# Mutating a minibinder against a YdgH/BhsA/McbA-like protein

The target is a YdgH/BhsA/McbA-like domain-containing protein from Enterobacterales.

Target sequence: MKNMMMKSLTIAGIFFVSAGAMAAQEISKDEAKNYTEVGTVSTSGTFTDPKDAKDEISKLADEKGGKYYVITSARVEGKVQGTATVYK

Starting minibinder: SLPLMQQAFNALQDLVAVAHEEATPEERALVARFEKQAGWVDESGSESALKMVAMWVLANMEKRRNRSPRLRRAYNELRRRHRALQ

In silico complex, binder last:
Amino acid sequence: MKNMMMKSLTIAGIFFVSAGAMAAQEISKDEAKNYTEVGTVSTSGTFTDPKDAKDEISKLADEKGGKYYVITSARVEGKVQGTATVYK
Amino acid sequence: SLPLMQQAFNALQDLVAVAHEEATPEERALVARFEKQAGWVDESGSESALKMVAMWVLANMEKRRNRSPRLRRAYNELRRRHRALQ
């Protein structure tokens, strides 16, 4: 049991965040072909941890009226920041 | 691919474990952050999260990697697996 937990990536994580709140979901470039581009977003500041930058991108995408995003660039050396294309 | 993602995640966890075992007092907060981000990768199953966290851990450990043979080996393995995932 413990060895399998250490080696598995959780697919169920796809469904963890549907708390009705609001955060746009990351999708692949192939999936994005099914949706309409609404613009781009970039983190306005820098973050120390990757999740915080990704959460900000998700929030910015939602504020732009998007439901999905594709991260197009990220910087992680020292400080974390990124840019994404937003879709609905 | 799932095999490449699993190899990279295993390498990430191994480096974080070595960093934990060898942490200096000033590194303890940093290593706790590594552990939290690795947990997030595991829970999310996101390839992009894995890539970002792996690159971030590598960047923070780059100047520390030669402190021990174990740390250097774990660092190099994660770098290799991260490159293969690209």

All structures and binding changes here are computed predictions, not measurements.

## 1. R33V+E43Y+S46T

The predicted effect of R33V+E43Y+S46T is a large drop in target engagement, so the starting sequence remains the working design. Binder R33, on helix 2, forms a salt bridge with target D49 and a hydrogen bond to the backbone of target T48, and valine can do neither. Binder E43 and S46 only graze the target. Losing the arginine is a plausible cause, but the variant has no reliable pose to check this against.

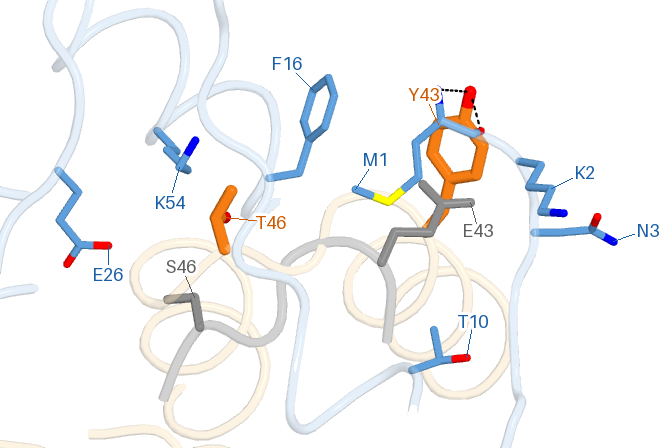
E43Y and S46T, with old side chains in gray, new ones in orange and target residues, including T10, E26 and K54, in blue. Each close-up shows one of several predicted models, with close polar atoms joined by dashes; the description keeps to bonds found in a majority of the models.

## 2. F9W+Q13K

With F9W+Q13K, the binder is predicted to hold the target about as well as the working design. On helix 1, F9 rests against target L9 and Q13 brushes target M6. In the variant the pose shifts, and both new side chains merely skim target K2, which suggests that the original packing is dispensable. Neither mutation is kept.

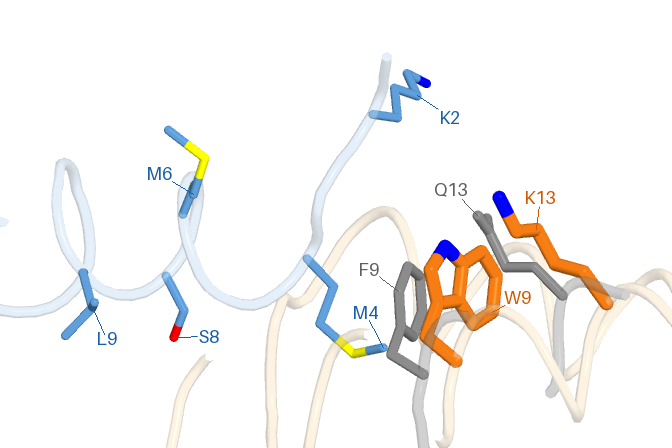
F9W and Q13K with target K2, M6 and L9.

## 3. Q6G+A59L

Next is Q6G+A59L, and predicted binding improves greatly. Glycine on helix 1 gives up a hydrogen bond to the backbone of target K7. On helix 3, where alanine hardly reaches target V76, leucine packs against target V76 and E77. The pose moves, and binder M52 meets target A74. The longer side chain may fill spare room, though its effect cannot be separated from that of Q6G. This becomes the working design.

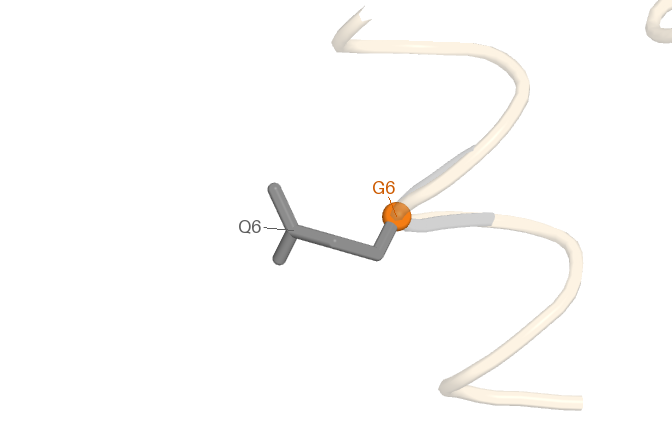
Q6G, with the old binder laid onto the new pose and no target residue near enough to draw.

## 4. W40E+M55L

Modelled engagement falls sharply with W40E+M55L, and the variant is set aside. Binder W40, on helix 2, lies across target P50, K51 and K54, while M55 on helix 3 contacts target V76. Glutamate might seem a natural partner for lysines, but it lacks the broad ring that covers a proline and the lysines' hydrocarbon stems. With no dependable pose and a second mutation present, that explanation is tentative.

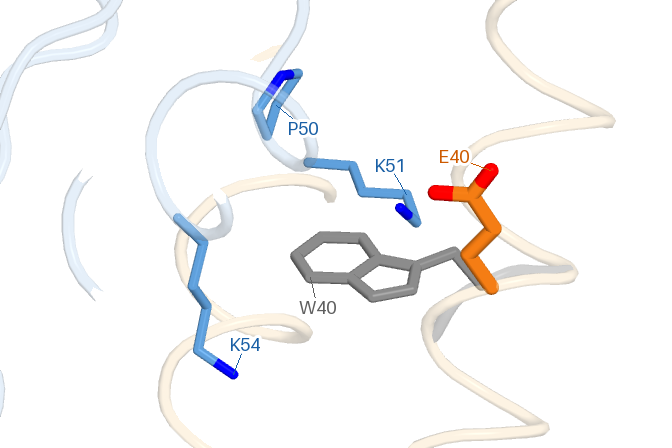
W40E laid onto the earlier pose, with target P50, K51 and K54.

## 5. P3L+M55L+L59K

As for P3L+M55L+L59K, the binder is predicted to grip much more tightly. Binder K59 keeps the packing against target V76 and adds a salt bridge to target E77, a good use of a long aliphatic stem with a charged tip. Binder L55 reaches target R75 as well as V76, while position 3 has no lasting contact before or after. As the pose shifts, binder W56 gains target V80 and binder M52 leaves target A74.

All three mutations enter the working design, and none can take sole credit. The presence of M55L here does make W40E the likelier culprit in variant 4.

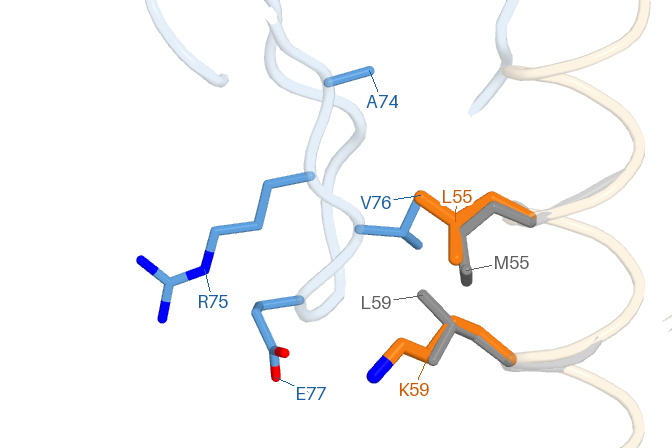
L59K and M55L with target A74, R75, V76 and E77, the old binder laid onto the new pose.

## 6. M5S+V53M

The mutations here are M5S+V53M, and computed binding worsens greatly. Binder position 5 has no stable contact in either design. On helix 3, V53 sits against target P50, which methionine only grazes. Binder Q37, A49 and M52 gain packing, but binder S46 loses the hydrogen bond it now makes to target K54. Compact valine probably fits the proline better than a long, flexible chain does, and the working design stands.

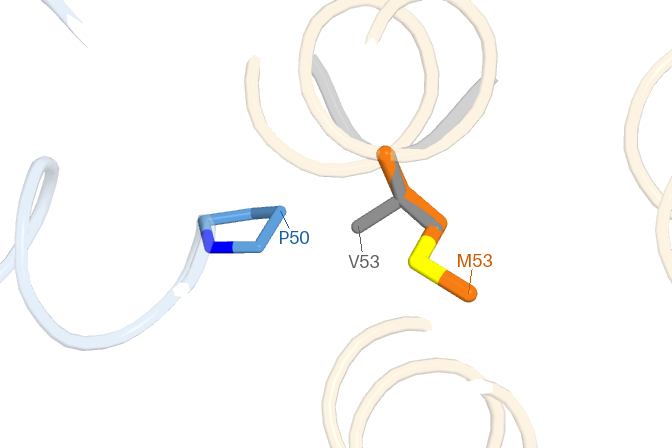
V53M with target P50.

## 7. F9S+D14A+S46A

F9S+D14A+S46A strongly reduces predicted engagement and is dropped. In the working design, F9 and D14 have no steady hold on the target, whereas the loop residue S46 hydrogen-bonds to target E26 and K54. Alanine removes the hydroxyl that makes those bonds. This is the simplest reading, although the variant cannot be placed reliably and the helix 1 mutations could disturb the binder's own fold.

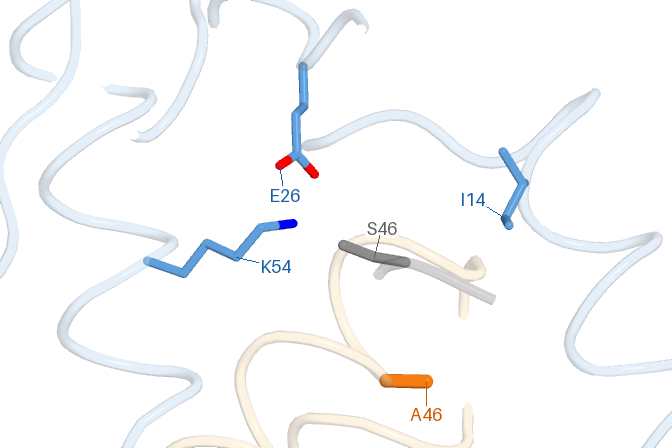
S46A laid onto the earlier pose, with target I14, E26 and K54.

## 8. W40K+D42E

Carrying W40K+D42E, the binder is expected to attach far more loosely, and neither mutation is retained. No trustworthy pose emerges. Binder D42 has no regular partner on the target, so suspicion falls on position 40. Lysine there would surrender the aromatic cover over target P50, K51 and K54 and bring positive charge to an already positive patch.

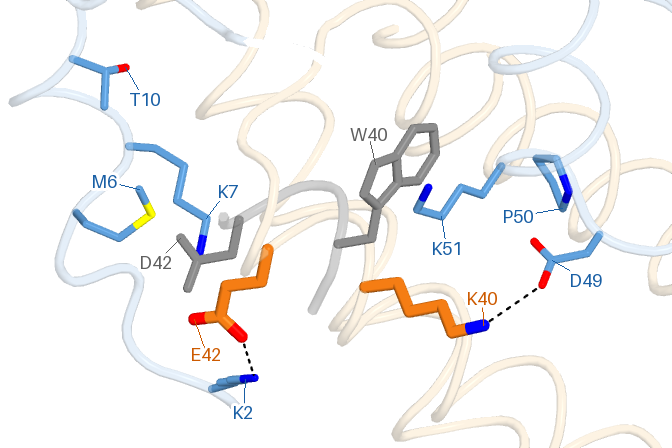
W40K and D42E with target residues including D49, P50 and K51.

## 9. L15F+W56M

When the mutations are L15F+W56M, predicted binding is much worse. Binder W56, on helix 3, hydrogen-bonds to the backbone of target T48 and packs against target D49, P50, V76 and V80. Methionine, with neither the flat ring nor its NH donor, retains only the proline contact. Gains by binder R33 and Q37 apparently cannot compensate, and position 15 stays off the interface. The working design is unchanged.

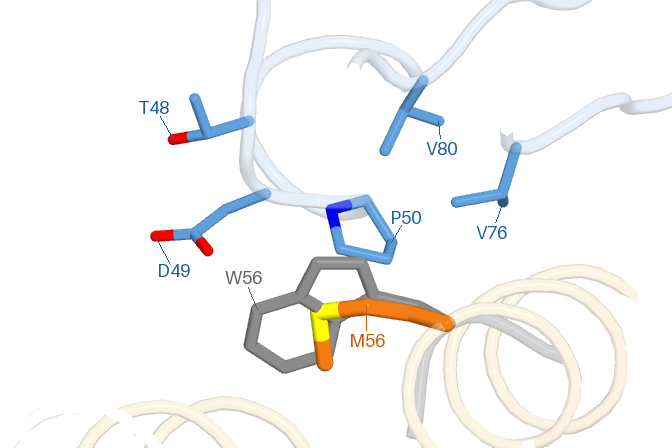
W56M with target T48, D49, P50, V76 and V80.

## 10. A38V+W40E

The computed effect of A38V+W40E is a steep loss of engagement, so the pair is discarded. Binder A38 makes no persistent contact, and the variant has no credible pose. W40E has now fared badly with different companions, which supports the idea that complementary charge cannot replace tryptophan's packing over target P50, K51 and K54.

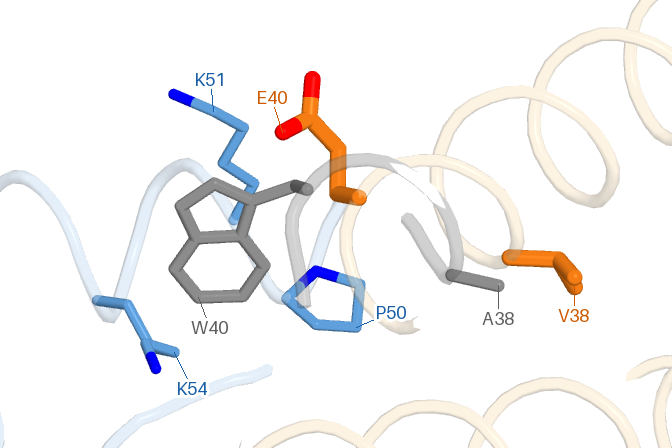
W40E and A38V with target P50, K51 and K54.

## 11. N10W+Q37E

With N10W+Q37E, the modelled binder holds on much more loosely, and the variant is not kept. Binder W10 only brushes target N3. On helix 2, E37 preserves glutamine's packing against target P50 and its hydrogen bond to the backbone of target K51, but puts a negative charge close to target D49. Binder S46, L55 and W56 also lose their contacts with target K54, R75 and V80, respectively. Repulsion may be unsettling the wider interface despite the near-identical side-chain shape.

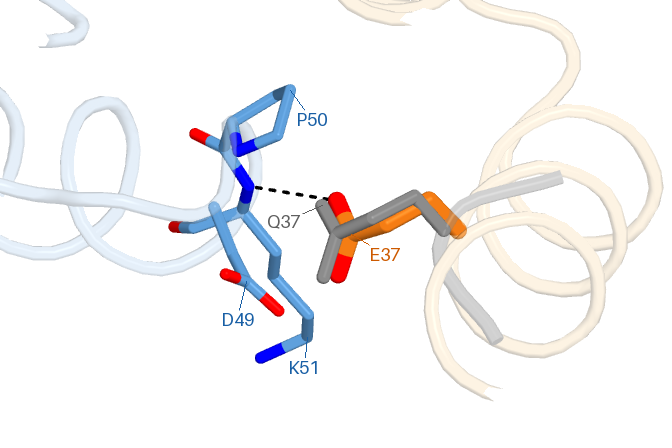
Q37E with target D49, P50 and K51.

## 12. A49E+V53D

For A49E+V53D, the prediction is that binding deteriorates severely, leaving the working design in place. On helix 3, A49 lightly touches target K54 and V53 packs against target P50. The variant's pose is uncertain, but aspartate at 53 would press a charge against a nonpolar ring, at the cost of shedding water. Any attraction between binder E49 and target K54 seems insufficient to rescue it.

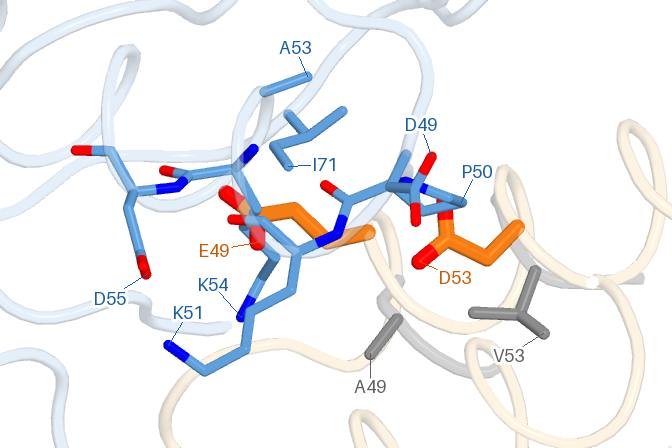
A49E and V53D laid onto the earlier pose, with target residues including D49, P50 and K54.

## 13. Q13F+Q37K+E43Y

Predicted engagement is far lower with Q13F+Q37K+E43Y, and none of these is carried forward. Of the original binder residues, only Q37 has steady contacts, with target P50 and the backbone of target K51. Lysine might be expected to suit nearby target D49, yet no convincing pose results. The site may prefer a neutral amide, although the contacts cannot settle this.

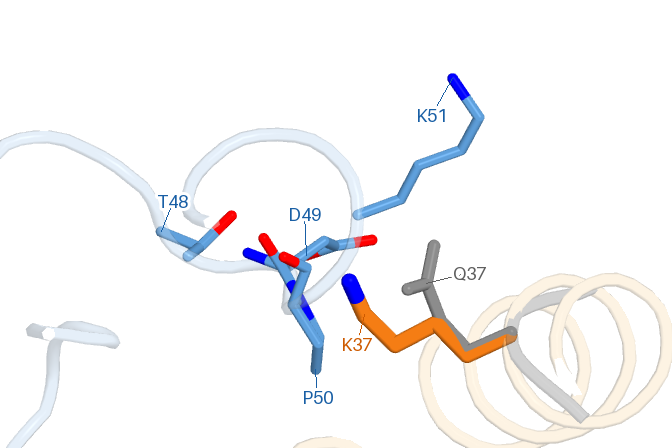
Q37K laid onto the earlier pose, with target T48, D49, P50 and K51.

## 14. W40E+D42E+W56M

As for W40E+D42E+W56M, the binder is predicted to bind far more weakly, and the variant is rejected. It removes both binder tryptophans that flank target P50, together with their reach toward target K54 and V76. The absence of a reliable pose fits the earlier losses in variants lacking either ring.

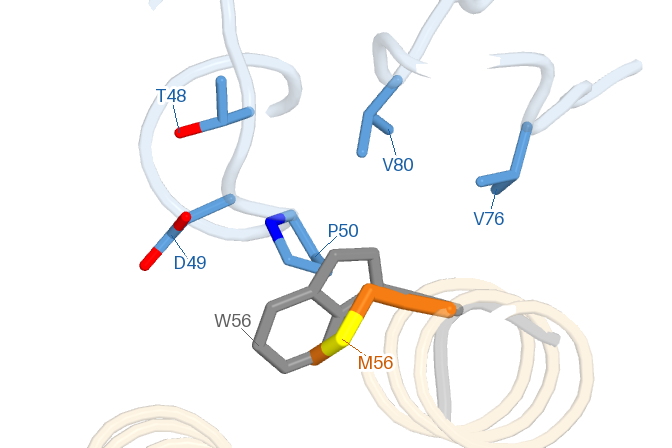
W56M laid onto the earlier pose, with target T48, D49, P50, V76 and V80.

## 15. D14E+Q37D+E43Y

Next comes D14E+Q37D+E43Y, for which computed binding worsens markedly, so the working design stays. Binder D14 and E43 have no stable target contacts. Aspartate at 37 is shorter than glutamine, so it may miss the backbone of target K51 while bringing negative charge near target D49. Without a dependable pose, this remains an inference.

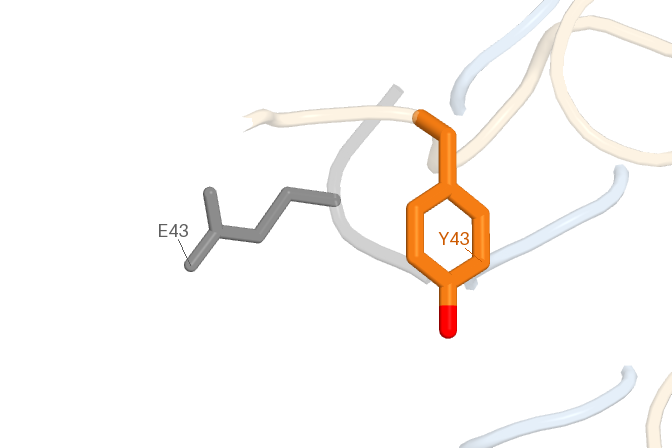
E43Y laid onto the earlier pose, with no target residue near enough to draw.

## 16. F9I+W56L

The modelled effect of F9I+W56L is a large reduction in engagement, and the pair is dropped. Binder position 9 has no lasting contact either way. Leucine at 56, like methionine, keeps only target P50. Binder M52 picks up target A74 and V76, but binder R33 loses its salt bridge and binder Q37 lets go of target P50 and K51. Hydrophobicity alone appears unable to replace the tryptophan.

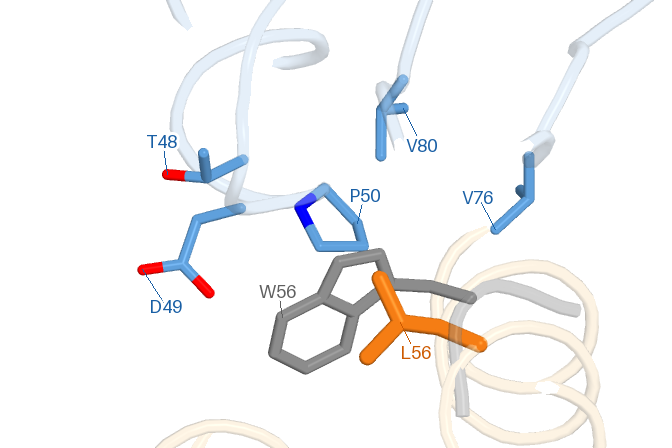
W56L with target T48, D49, P50, V76 and V80.

## 17. D42I+L55G

Given D42I+L55G, the binder is expected to hold the target much less tightly, and neither mutation is adopted. Binder L55 packs against target R75 and V76, whereas glycine scarcely reaches V76 and tends to destabilize a helix. Either effect could contribute. Binder I42 skims target L9 and binder M52 regains target A74, apparently to little benefit.

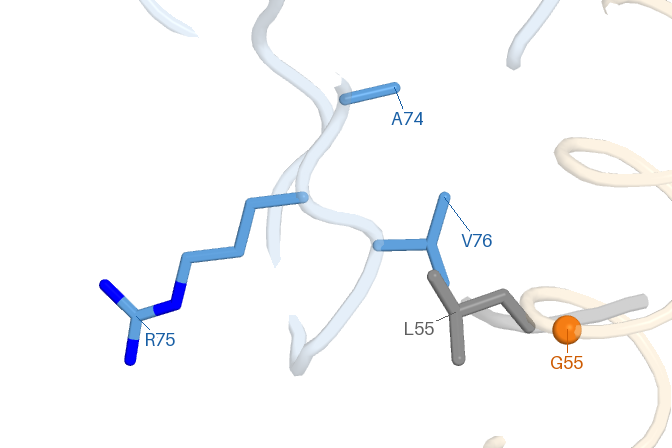
L55G with target A74, R75 and V76.

## 18. R33L+D42T+A49L

Here the mutations are R33L+D42T+A49L, and predicted binding is far worse, so they are not kept. Leucine at binder position 33 cannot form the salt bridge to target D49, echoing variant 1. At binder position 49 it adds bulk where alanine just touches target K54. Lost charge pairing and crowding are both plausible, and there is no reliable pose to distinguish them.

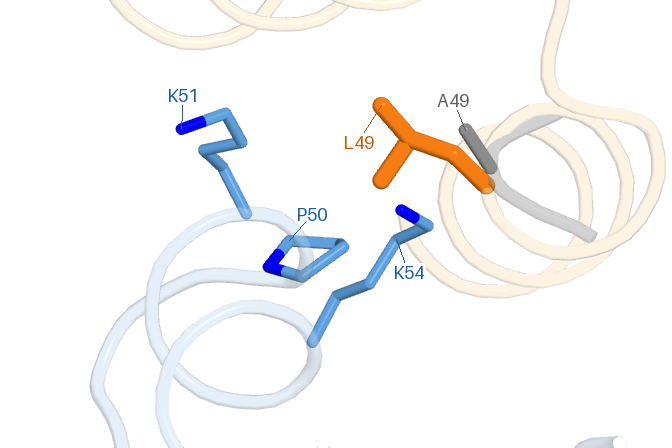
A49L with target P50, K51 and K54.

## The resulting design

The best design overall is variant 5, which differs from the start by P3L+Q6G+M55L+A59K. It is predicted to bind far better than the starting minibinder, and its interface is modelled with confidence.

Final sequence: SLLLMGQAFNALQDLVAVAHEEATPEERALVARFEKQAGWVDESGSESALKMVALWVLKNMEKRRNRSPRLRRAYNELRRRHRALQ

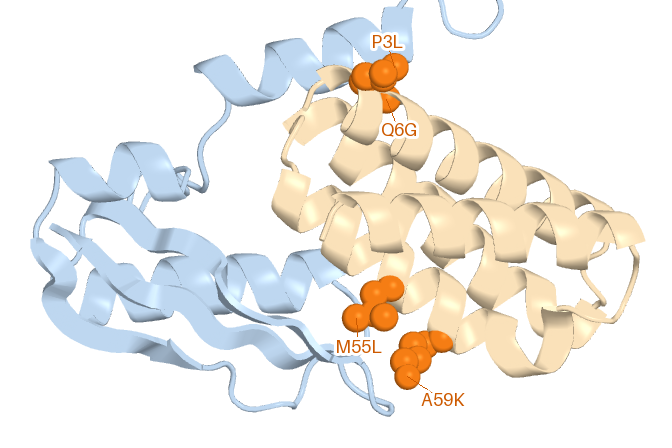
The whole final complex, with the target in pale blue, the binder in pale orange and side chains that differ from the start as orange spheres.

## What this target wants from a binder

The predictions favor an interface built from binder helices 2 and 3 and centered on target P50. Binder W40 and W56 supply broad aromatic surfaces, W56 also bonds to the backbone of target T48, and binder M52 and compact V53 complete the nonpolar packing. Beside this core, the favored combination is leucine at binder position 55, against target R75 and V76, and lysine at 59, lying along target V76 to pair with target E77.

At the polar rim, the predictions favor binder R33 opposite target D49, a neutral glutamine at 37 for the backbone of target K51, and small hydroxyl side chains at 46 and 48 near target E26. Helix 1 makes no steady contact in the final model.

They disfavor variants that replace either tryptophan or R33, put a charge at 37, lengthen or charge the side chain at 53, or strip back 46 or 55. Every variant combines mutations, so these preferences are inferred, and they are firmest at binder positions 37, 40 and 56, where different replacements repeatedly accompany large predicted losses.